# Designing a helical minibinder for ribosomal protein uS8

The binder covers a surface of uS8 made mostly of β-strands, with a helix and short loops at its edges. Hydrophobic side chains and exposed backbone lie among charged groups, most of them positive. The target is small ribosomal subunit protein uS8 from Candidatus Liptonbacteria, and the binder is a helical protein of 66 residues.

Target sequence: MYYDLLARIQNAERAGKESVIGRFSKLSFAVARILKDEGYVGEVHKKSVGKLDHIEIRLLKGAKARAITGFKIISKPSRRLYVTAQNLRSVRQGHGTAVISTSKGVMTGKEAKKNNIGGEYLFEVW

Starting binder: MSREEKERRLQRLAQRLAELIERSPLSEDEYEEGYRALFQIIDGVERNGDYEGAFRLLERRIREYQ

Computed backbone of the complex, before any changes:
């Protein structure tokens, strides 16, 4: 689901677009909000037309933009991968972000480690 | 027409356009651009109150999917 979202954001940034529009899901919205909090994107909104829900992700421009340089999907439907808090490590020597799905919600690897909680290792972004 | 009536018409036109976007054989880029334009029109009404302009833009885009 969110796998396309990361690529679409990266492509939209390279094309100079103002935003990305996609279908809403709880997971995609949680991922997008983490990307906002980590400085990769701007405002994230749930937009609705009738019963159809979408996610709008505003892209950052100029010197403040922390563009997505790369990403790596870790856990896939074909092979789910889990990590303990003890085994969480920094991404790209601290210059990237790991995203973990835990029983307490989707969070960064730093947050998961701080809370001493493991989960499904979704992806890394930098 | 009252503001409430204008808002209802705006929502009906927006929903019709969304339905056409969903049913049309669009590329991924065309799908996204359709919704980007739709939400820009809606957001524009919140900024400037120009319901009549939004009606014209939505109606034009609806015709483009016919």
């Amino acid at each position: 689901m969110y796998y396309d979202l990361l690529a679409r954001i990266q492509n939209a940034e390279r094309a100079g677009k103002e935003s990305v529009i996609g279908r809403f899901s709880k997971l995609s919205f949680a991922v997008a909000r983490i990307l906002k909090d980590e400085g990769y994107v701007g405002e994230v909104h749930k937009k609705s037309v009738g019963k159809l829900d979408h996610i709008e992700i505003r892209l950052l421009k100029g010197a403040k933009a922390r563009a997505i340089t790369g990403f790596k999907i870790i856990s896939k439907p074909s092979r789910r991968l889990y990590v303990t808090a003890q085994n969480l490590r920094s991404v790209r020597q601290g210059h990237g972000t790991a995203v973990i799905s835990t029983s307490k919600g989707v969070m960064t690897g730093k947050e998961a480690k701080k809370n001493n909680i493991g989960g499904e290792y979704l992806f890394e972004v930098w | 027409m009252s503001r409430e009536e204008k808002e209802r018409r705006l929502q009906r036109l927006a929903q019709r356009l969304a339905e056409l976007i969903e049913r049309s054989p669009l590329s991924e880029d065309e799908y996204e651009e359709g919704y980007r334009a739709l939400f820009q029109i809606i957001d524009g009404v919140e900024r400037n109150g120009d319901y009549e302009g939004a009606f014209r833009l939505l109606e034009r885009r609806i015709r483009e999917y016919q």

All structures and binding effects described here are inferred by computation, not observed in experiments. Each variant is compared with the working design, the best so far, which at first is the starting binder. Mutations are always in the binder.

## Helix 2 against the strands

The first variant changes Glu4 to Ala, Tyr35 to Phe and Arg36 to Leu. Glu4 has no steady contact, Tyr35 rests on target His54, and Arg36 hydrogen-bonds to target Ser19, including its backbone, despite the like charge of target Lys17 nearby. The variant scores far below the working design, with no reliable placement on the target. Leucine's side chain cannot hydrogen-bond, which may contribute.

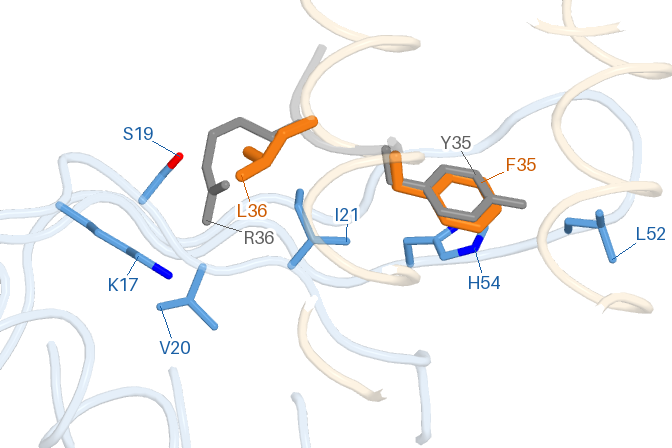
Arg36 to Leu and Tyr35 to Phe near target Lys17, Ser19 and His54, with old side chains gray, new ones orange and target residues blue. Only one of the repeated predictions is pictured each time, with dashes for its possible hydrogen bonds; the text counts only contacts that most of the models share.

Next come Tyr31 to Leu, Glu32 to Lys and Phe39 to Tyr. Tyr31 hydrogen-bonds to target Arg23 and His54. Glu32 forms a salt bridge with target Arg8, and both packs against target Ile21 and hydrogen-bonds to its backbone. Phe39 lies across target Ile21, Lys47, Val49 and His54. This combination scores far below, and its binding mode is uncertain. Lysine may be repelled by the arginine that glutamate attracted.

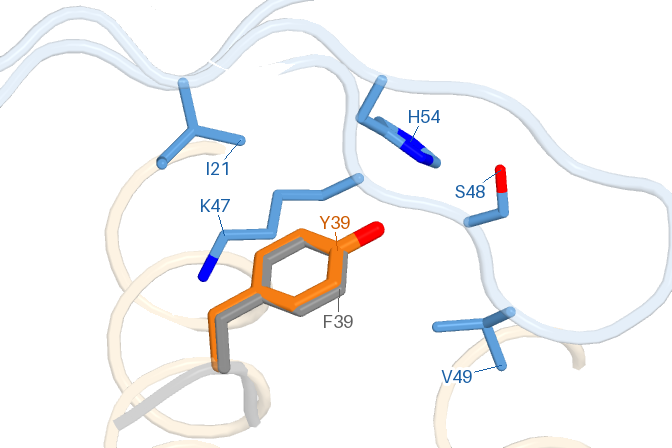
Phe39 to Tyr, overlaid on the earlier pose, with target Ile21, Lys47, Val49 and His54.

Glu32 to Ala alters the same link to target Arg8 and Ile21, alongside Asn48 to Thr and Gly53 to Thr, where neither old residue has a steady contact. The result scores far below, without a dependable pose. Alanine is probably too short to reach the target's backbone, and has no polar group to offer it.

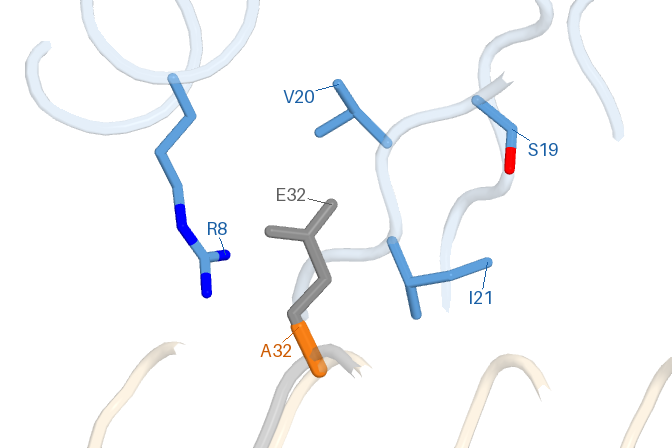
Glu32 to Ala beside target Arg8, Val20 and Ile21.

Another variant combines Glu22 to Asp, Tyr31 to His, Phe39 to Tyr and Gln40 to Asn. Glu22, on helix 1, pairs with target Arg23, which Tyr31 also binds. Phe39 covers the patch around target Val49, and Gln40 grazes target Glu18. It scores far below and cannot be placed with confidence. Shortening both partners of target Arg23 is one possible cause.

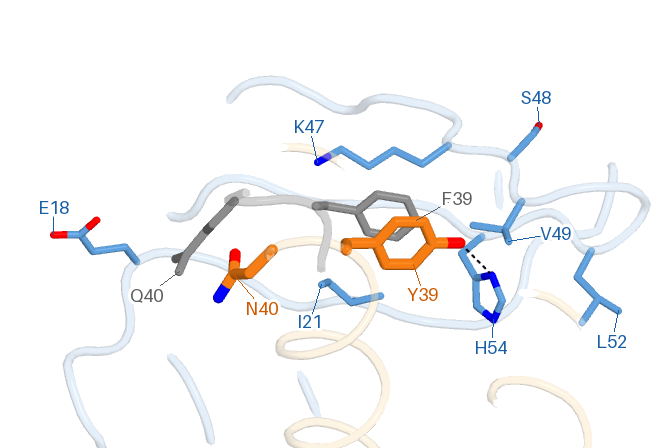
Phe39 to Tyr and Gln40 to Asn near target Glu18, Val49 and His54.

Glu32 to Gln and Phe39 to Tyr come with Glu33 to Asp. The first two alter the contacts around target Ile21, while Glu33 has no steady partner. This variant scores far above the working design and replaces it, so all three mutations carry forward.

Gln32 gives up the salt bridge but keeps its packing and backbone hydrogen bond at target Ile21, and adds packing on target Val20. Tyr39 packs against target Lys47, Ser48, Val49 and His54, and hydrogen-bonds to that histidine. Tyr31 loses both its hydrogen bonds, while Glu28, Arg36 and Leu38 gain packing on target Arg8, Lys17 and Val49, respectively. A neutral amide seems to suit the strand, and tyrosine adds a polar bond to an aromatic contact. Neither can take sole credit, and Tyr39 also appears in two earlier variants that score far below.

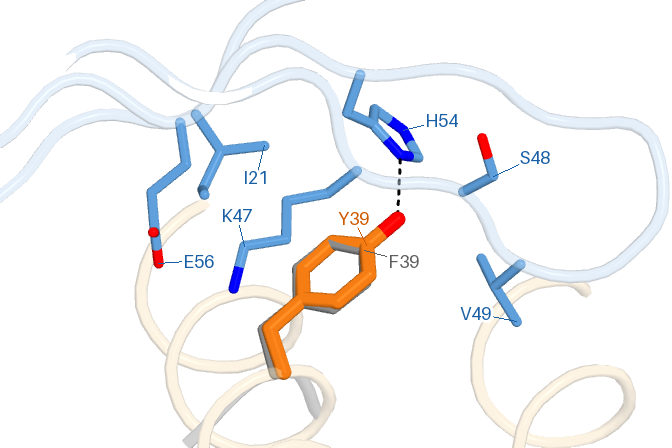
Phe39 to Tyr among target Lys47, Ser48, Val49 and His54.

## The patch around target Val49 and His54

Ala14 to Pro and Ala18 to Tyr join Gln32 to Pro and Tyr39 to Ile. Ala14 skims target Val49 and Ala18 packs on it, while Gln32 and Tyr39 make the contacts just described. The variant scores far below, with no clear pose. Prolines can distort both helices, and isoleucine lacks tyrosine's ring and hydroxyl.

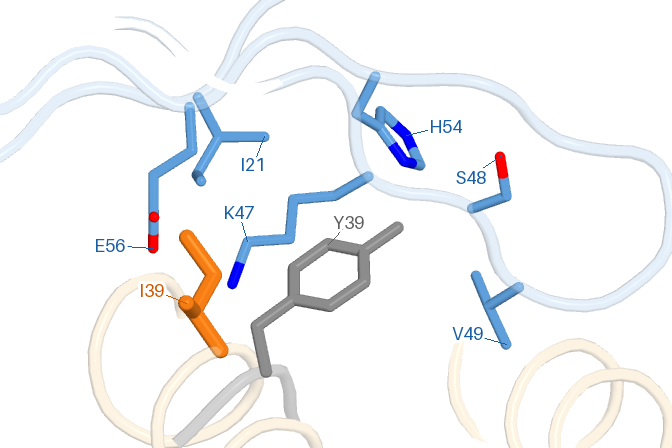
Tyr39 to Ile, overlaid on the earlier pose, near target Lys47, Val49 and His54.

Glu22 to Asp, Arg36 to Tyr and Leu38 to Trp span the interface. Glu22 now touches target Leu52 as well as Arg23, Arg36 binds target Ser19, and Leu38 sits against target Val49. Together they score far below, leaving the placement unresolved. Aspartate may fall short of its partner, or tryptophan may crowd the valine.

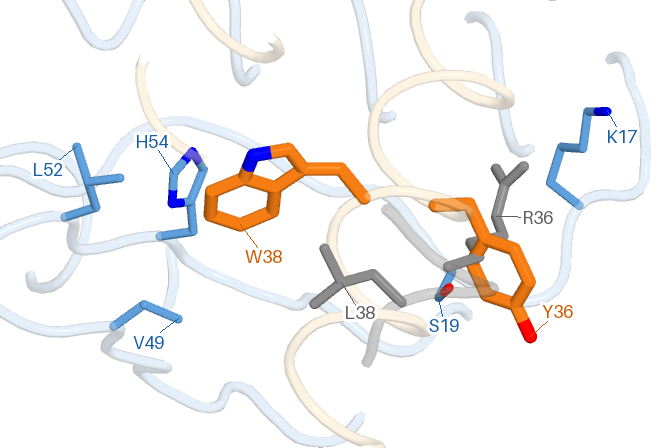
Arg36 to Tyr and Leu38 to Trp near target Lys17, Ser19 and Val49.

The next set is Glu22 to Pro, Tyr35 to Phe and Arg36 to Glu. The old residues contact target Arg23 and Leu52, Ile21 and His54, and Lys17 and Ser19, respectively. It scores far below and yields no trustworthy pose. Glutamate might complement target Lys17, but it cannot donate arginine's hydrogen bonds, and proline may disturb helix 1.

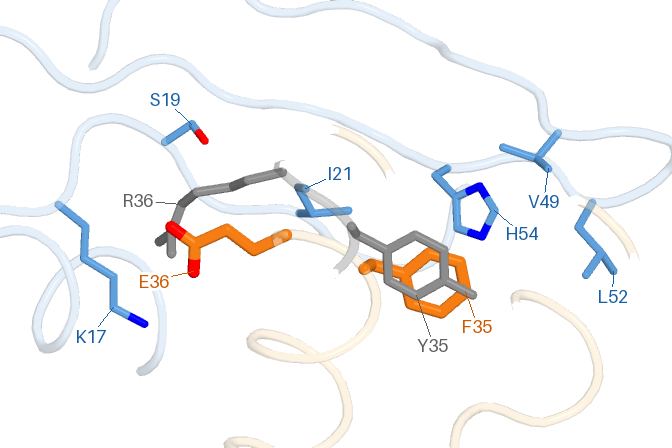
Arg36 to Glu and Tyr35 to Phe near target Lys17, Ser19, Ile21 and His54.

## The strand from target Ser19 to Arg23

Gln32 to Asn and Tyr35 to Phe alter two residues that pack on target Ile21. They come with Glu46 to Lys, at a position with no steady contact. This variant scores below the working design. Phe35 retains tyrosine's packing. Asn32 keeps the backbone hydrogen bond and touches target Val20, but no longer packs on Ile21. Tyr31 regains its bond to target His54, while Glu28 loses a salt bridge to target Arg8. Glutamine's extra carbon may help it pack and hydrogen-bond at once.

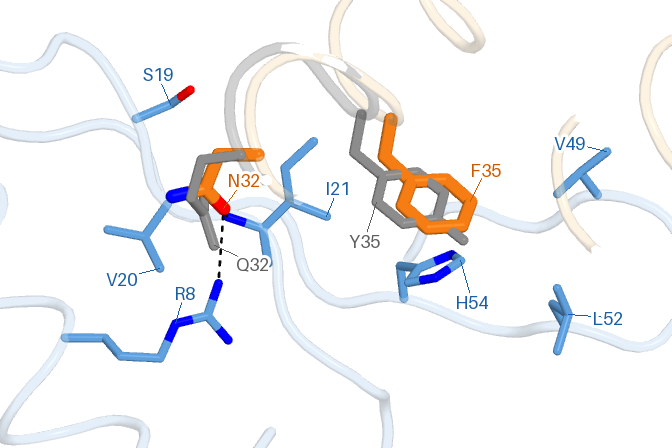
Gln32 to Asn and Tyr35 to Phe near target Val20, Ile21 and His54.

Ala14 to Gln, Glu28 to Asp and Arg36 to Tyr change a light touch on target Val49, the pairing with target Arg8, and the bonds to target Ser19. The variant scores below. Gln14 still only grazes the valine, and Tyr36 merely brushes target Ile21. Asp28 pairs with target Arg23 and comes near the like charge of target Asp4, while Asp29 takes up the salt bridge to Arg8. Glu22 loses its salt bridge and Leu38 its packing. The new contacts apparently do not repay these losses.

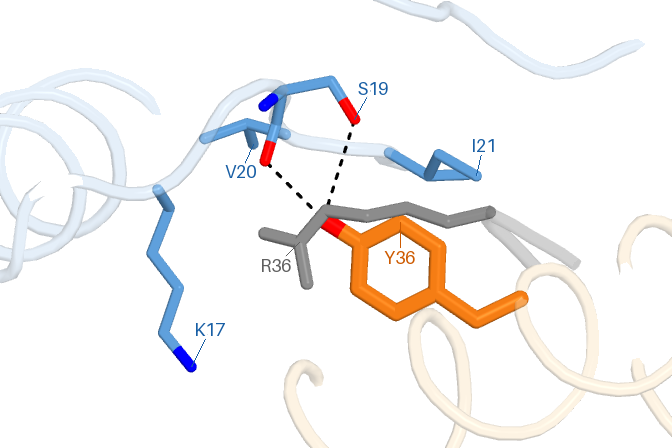
Arg36 to Tyr beside target Lys17, Ser19 and Ile21.

## The charged edges and helix 1

Ala14 to Ser, Glu22 to Tyr, Glu28 to Asp and Tyr31 to Phe come together. Ala14 and Tyr31 now touch the target only lightly, whereas the glutamates pair with target Arg23 and Arg8. This scores far below, with no convincing placement. Removing one acid and shortening the other may undermine both salt bridges.

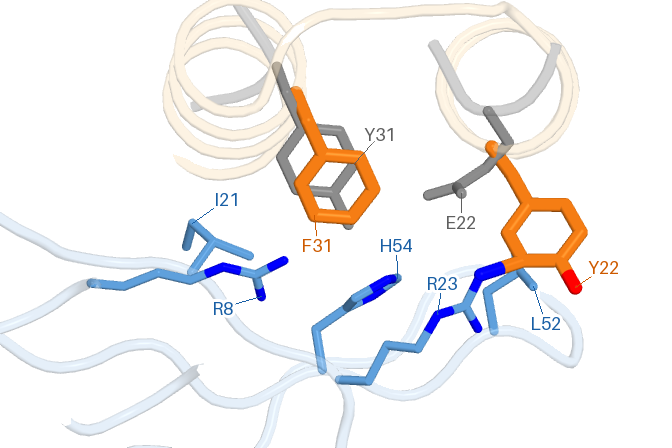
Glu22 to Tyr and Tyr31 to Phe near target Arg8, Arg23 and His54.

Ala14 to Asp, Glu22 to Lys and Glu28 to Ala revisit the spot beside target Val49 and the same two salt bridges. The variant scores far below and its pose is uncertain. Neither target arginine keeps its glutamate partner, and Lys22 would face a like charge.

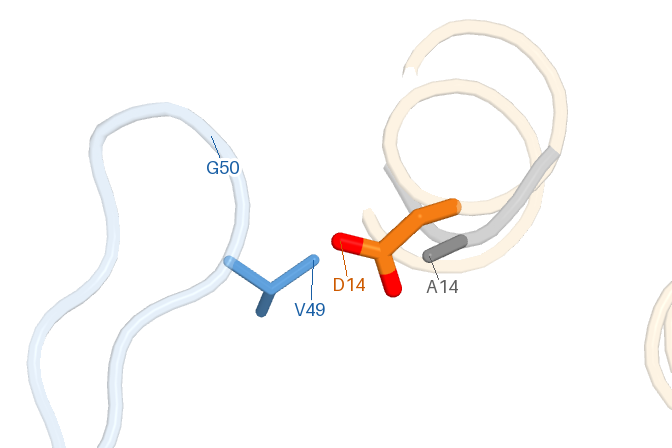
Ala14 to Asp, overlaid on the earlier pose, beside target Val49 and Gly50.

Gln32 to Asp, Arg36 to Asn and Tyr39 to Met replace the residues that hydrogen-bond to target Ile21, Ser19 and His54. The combination scores far below, without a reliable binding mode. Shorter side chains may miss the strand, and methionine cannot reproduce tyrosine's hydroxyl.

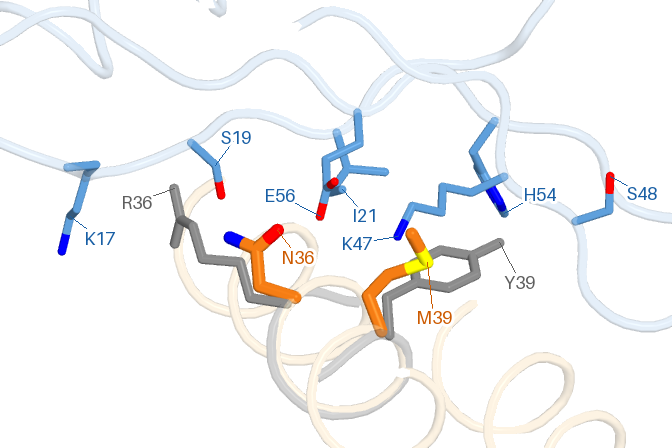
Tyr39 to Met and Arg36 to Asn, overlaid on the earlier pose, near target Ser19, Lys47 and His54.

Glu22 to Leu, Glu28 to Arg and Arg36 to Tyr change the partners of target Arg23, Arg8 and Ser19. This variant scores far below and has no dependable placement. Leucine cannot form a salt bridge, and Arg28 may repel target Arg8.

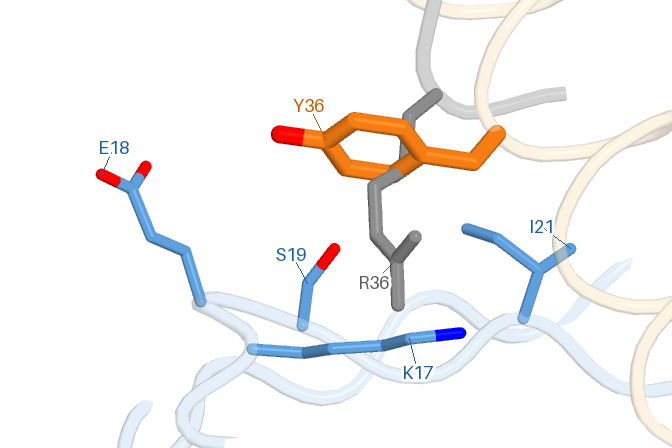
Arg36 to Tyr near target Lys17, Glu18 and Ser19.

Ala18 to Pro, Glu22 to His and Tyr35 to Phe alter contacts with target Val49, Arg23 and His54, respectively. They score far below, with the pose unresolved. An earlier variant keeps its packing with Phe35, so a proline in helix 1 and the missing acid are likelier causes.

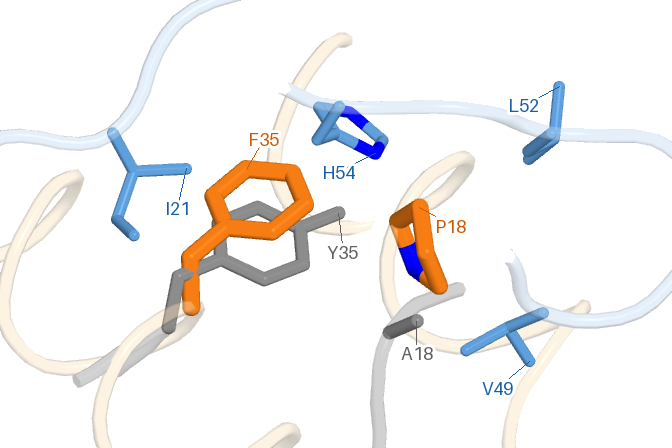
Tyr35 to Phe and Ala18 to Pro near target Ile21, Val49 and His54.

## The rim near target Glu18

Arg16 to Glu, Gln40 to Arg, Ile42 to Gln and Asn48 to Thr all change residues with no steady target contact. The variant scores above the working design, and all four mutations are kept. Arg40 forms a salt bridge with target Glu18, Gln42 brushes target Ser48 and Val49, and Tyr39 gains packing on target Ile21. Glu16 and Thr48 have no steady partners. The new charge pair is a plausible reason for the gain, though no variant tests it alone.

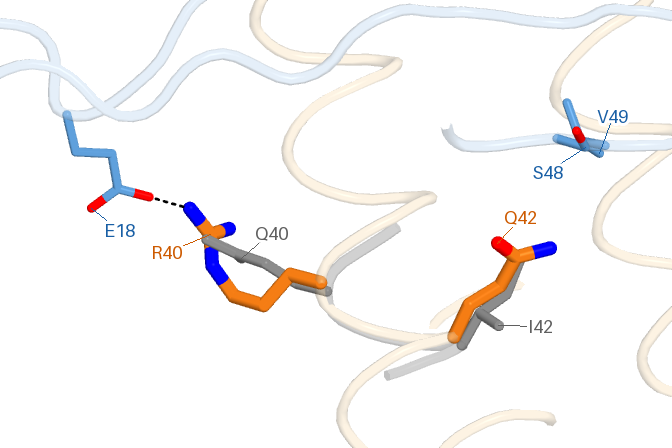
Gln40 to Arg and Ile42 to Gln near target Glu18, Ser48 and Val49.

## What this surface wants

The best design carries Glu16, Gln32, Asp33, Tyr39, Arg40, Gln42 and Thr48. It scores far above the starting binder, and its interface is predicted with confidence.

Final binder: MSREEKERRLQRLAQELAELIERSPLSEDEYQDGYRALYRIQDGVERTGDYEGAFRLLERRIREYQ

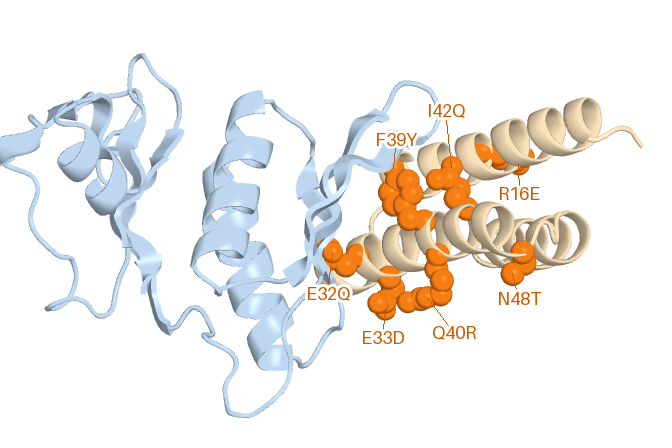
The final complex, with the target pale blue, the binder pale orange and side chains that differ from the start shown as orange spheres.

The predictions favor a center built on helix 2. Aromatic rings at binder positions 35 and 39 cover target Ile21 and His54, with the Tyr39 hydroxyl bonding to the histidine. Ala18 and Leu38 pack against target Val49. Gln32 and Arg36 supply long polar side chains that reach the target's backbone at Ile21 and Ser19.

Around that center, the predictions favor complementary charges: binder Glu22, Glu28 and Asp43 for target Arg23, Arg8 and Lys47, and binder Arg40 for target Glu18. They disfavor variants that put prolines in the helices, shorten the side chains at 32 and 36, drop the ring at 39, or replace the glutamates at 22 and 28. Because every variant changes several residues, these preferences are inferences from combinations.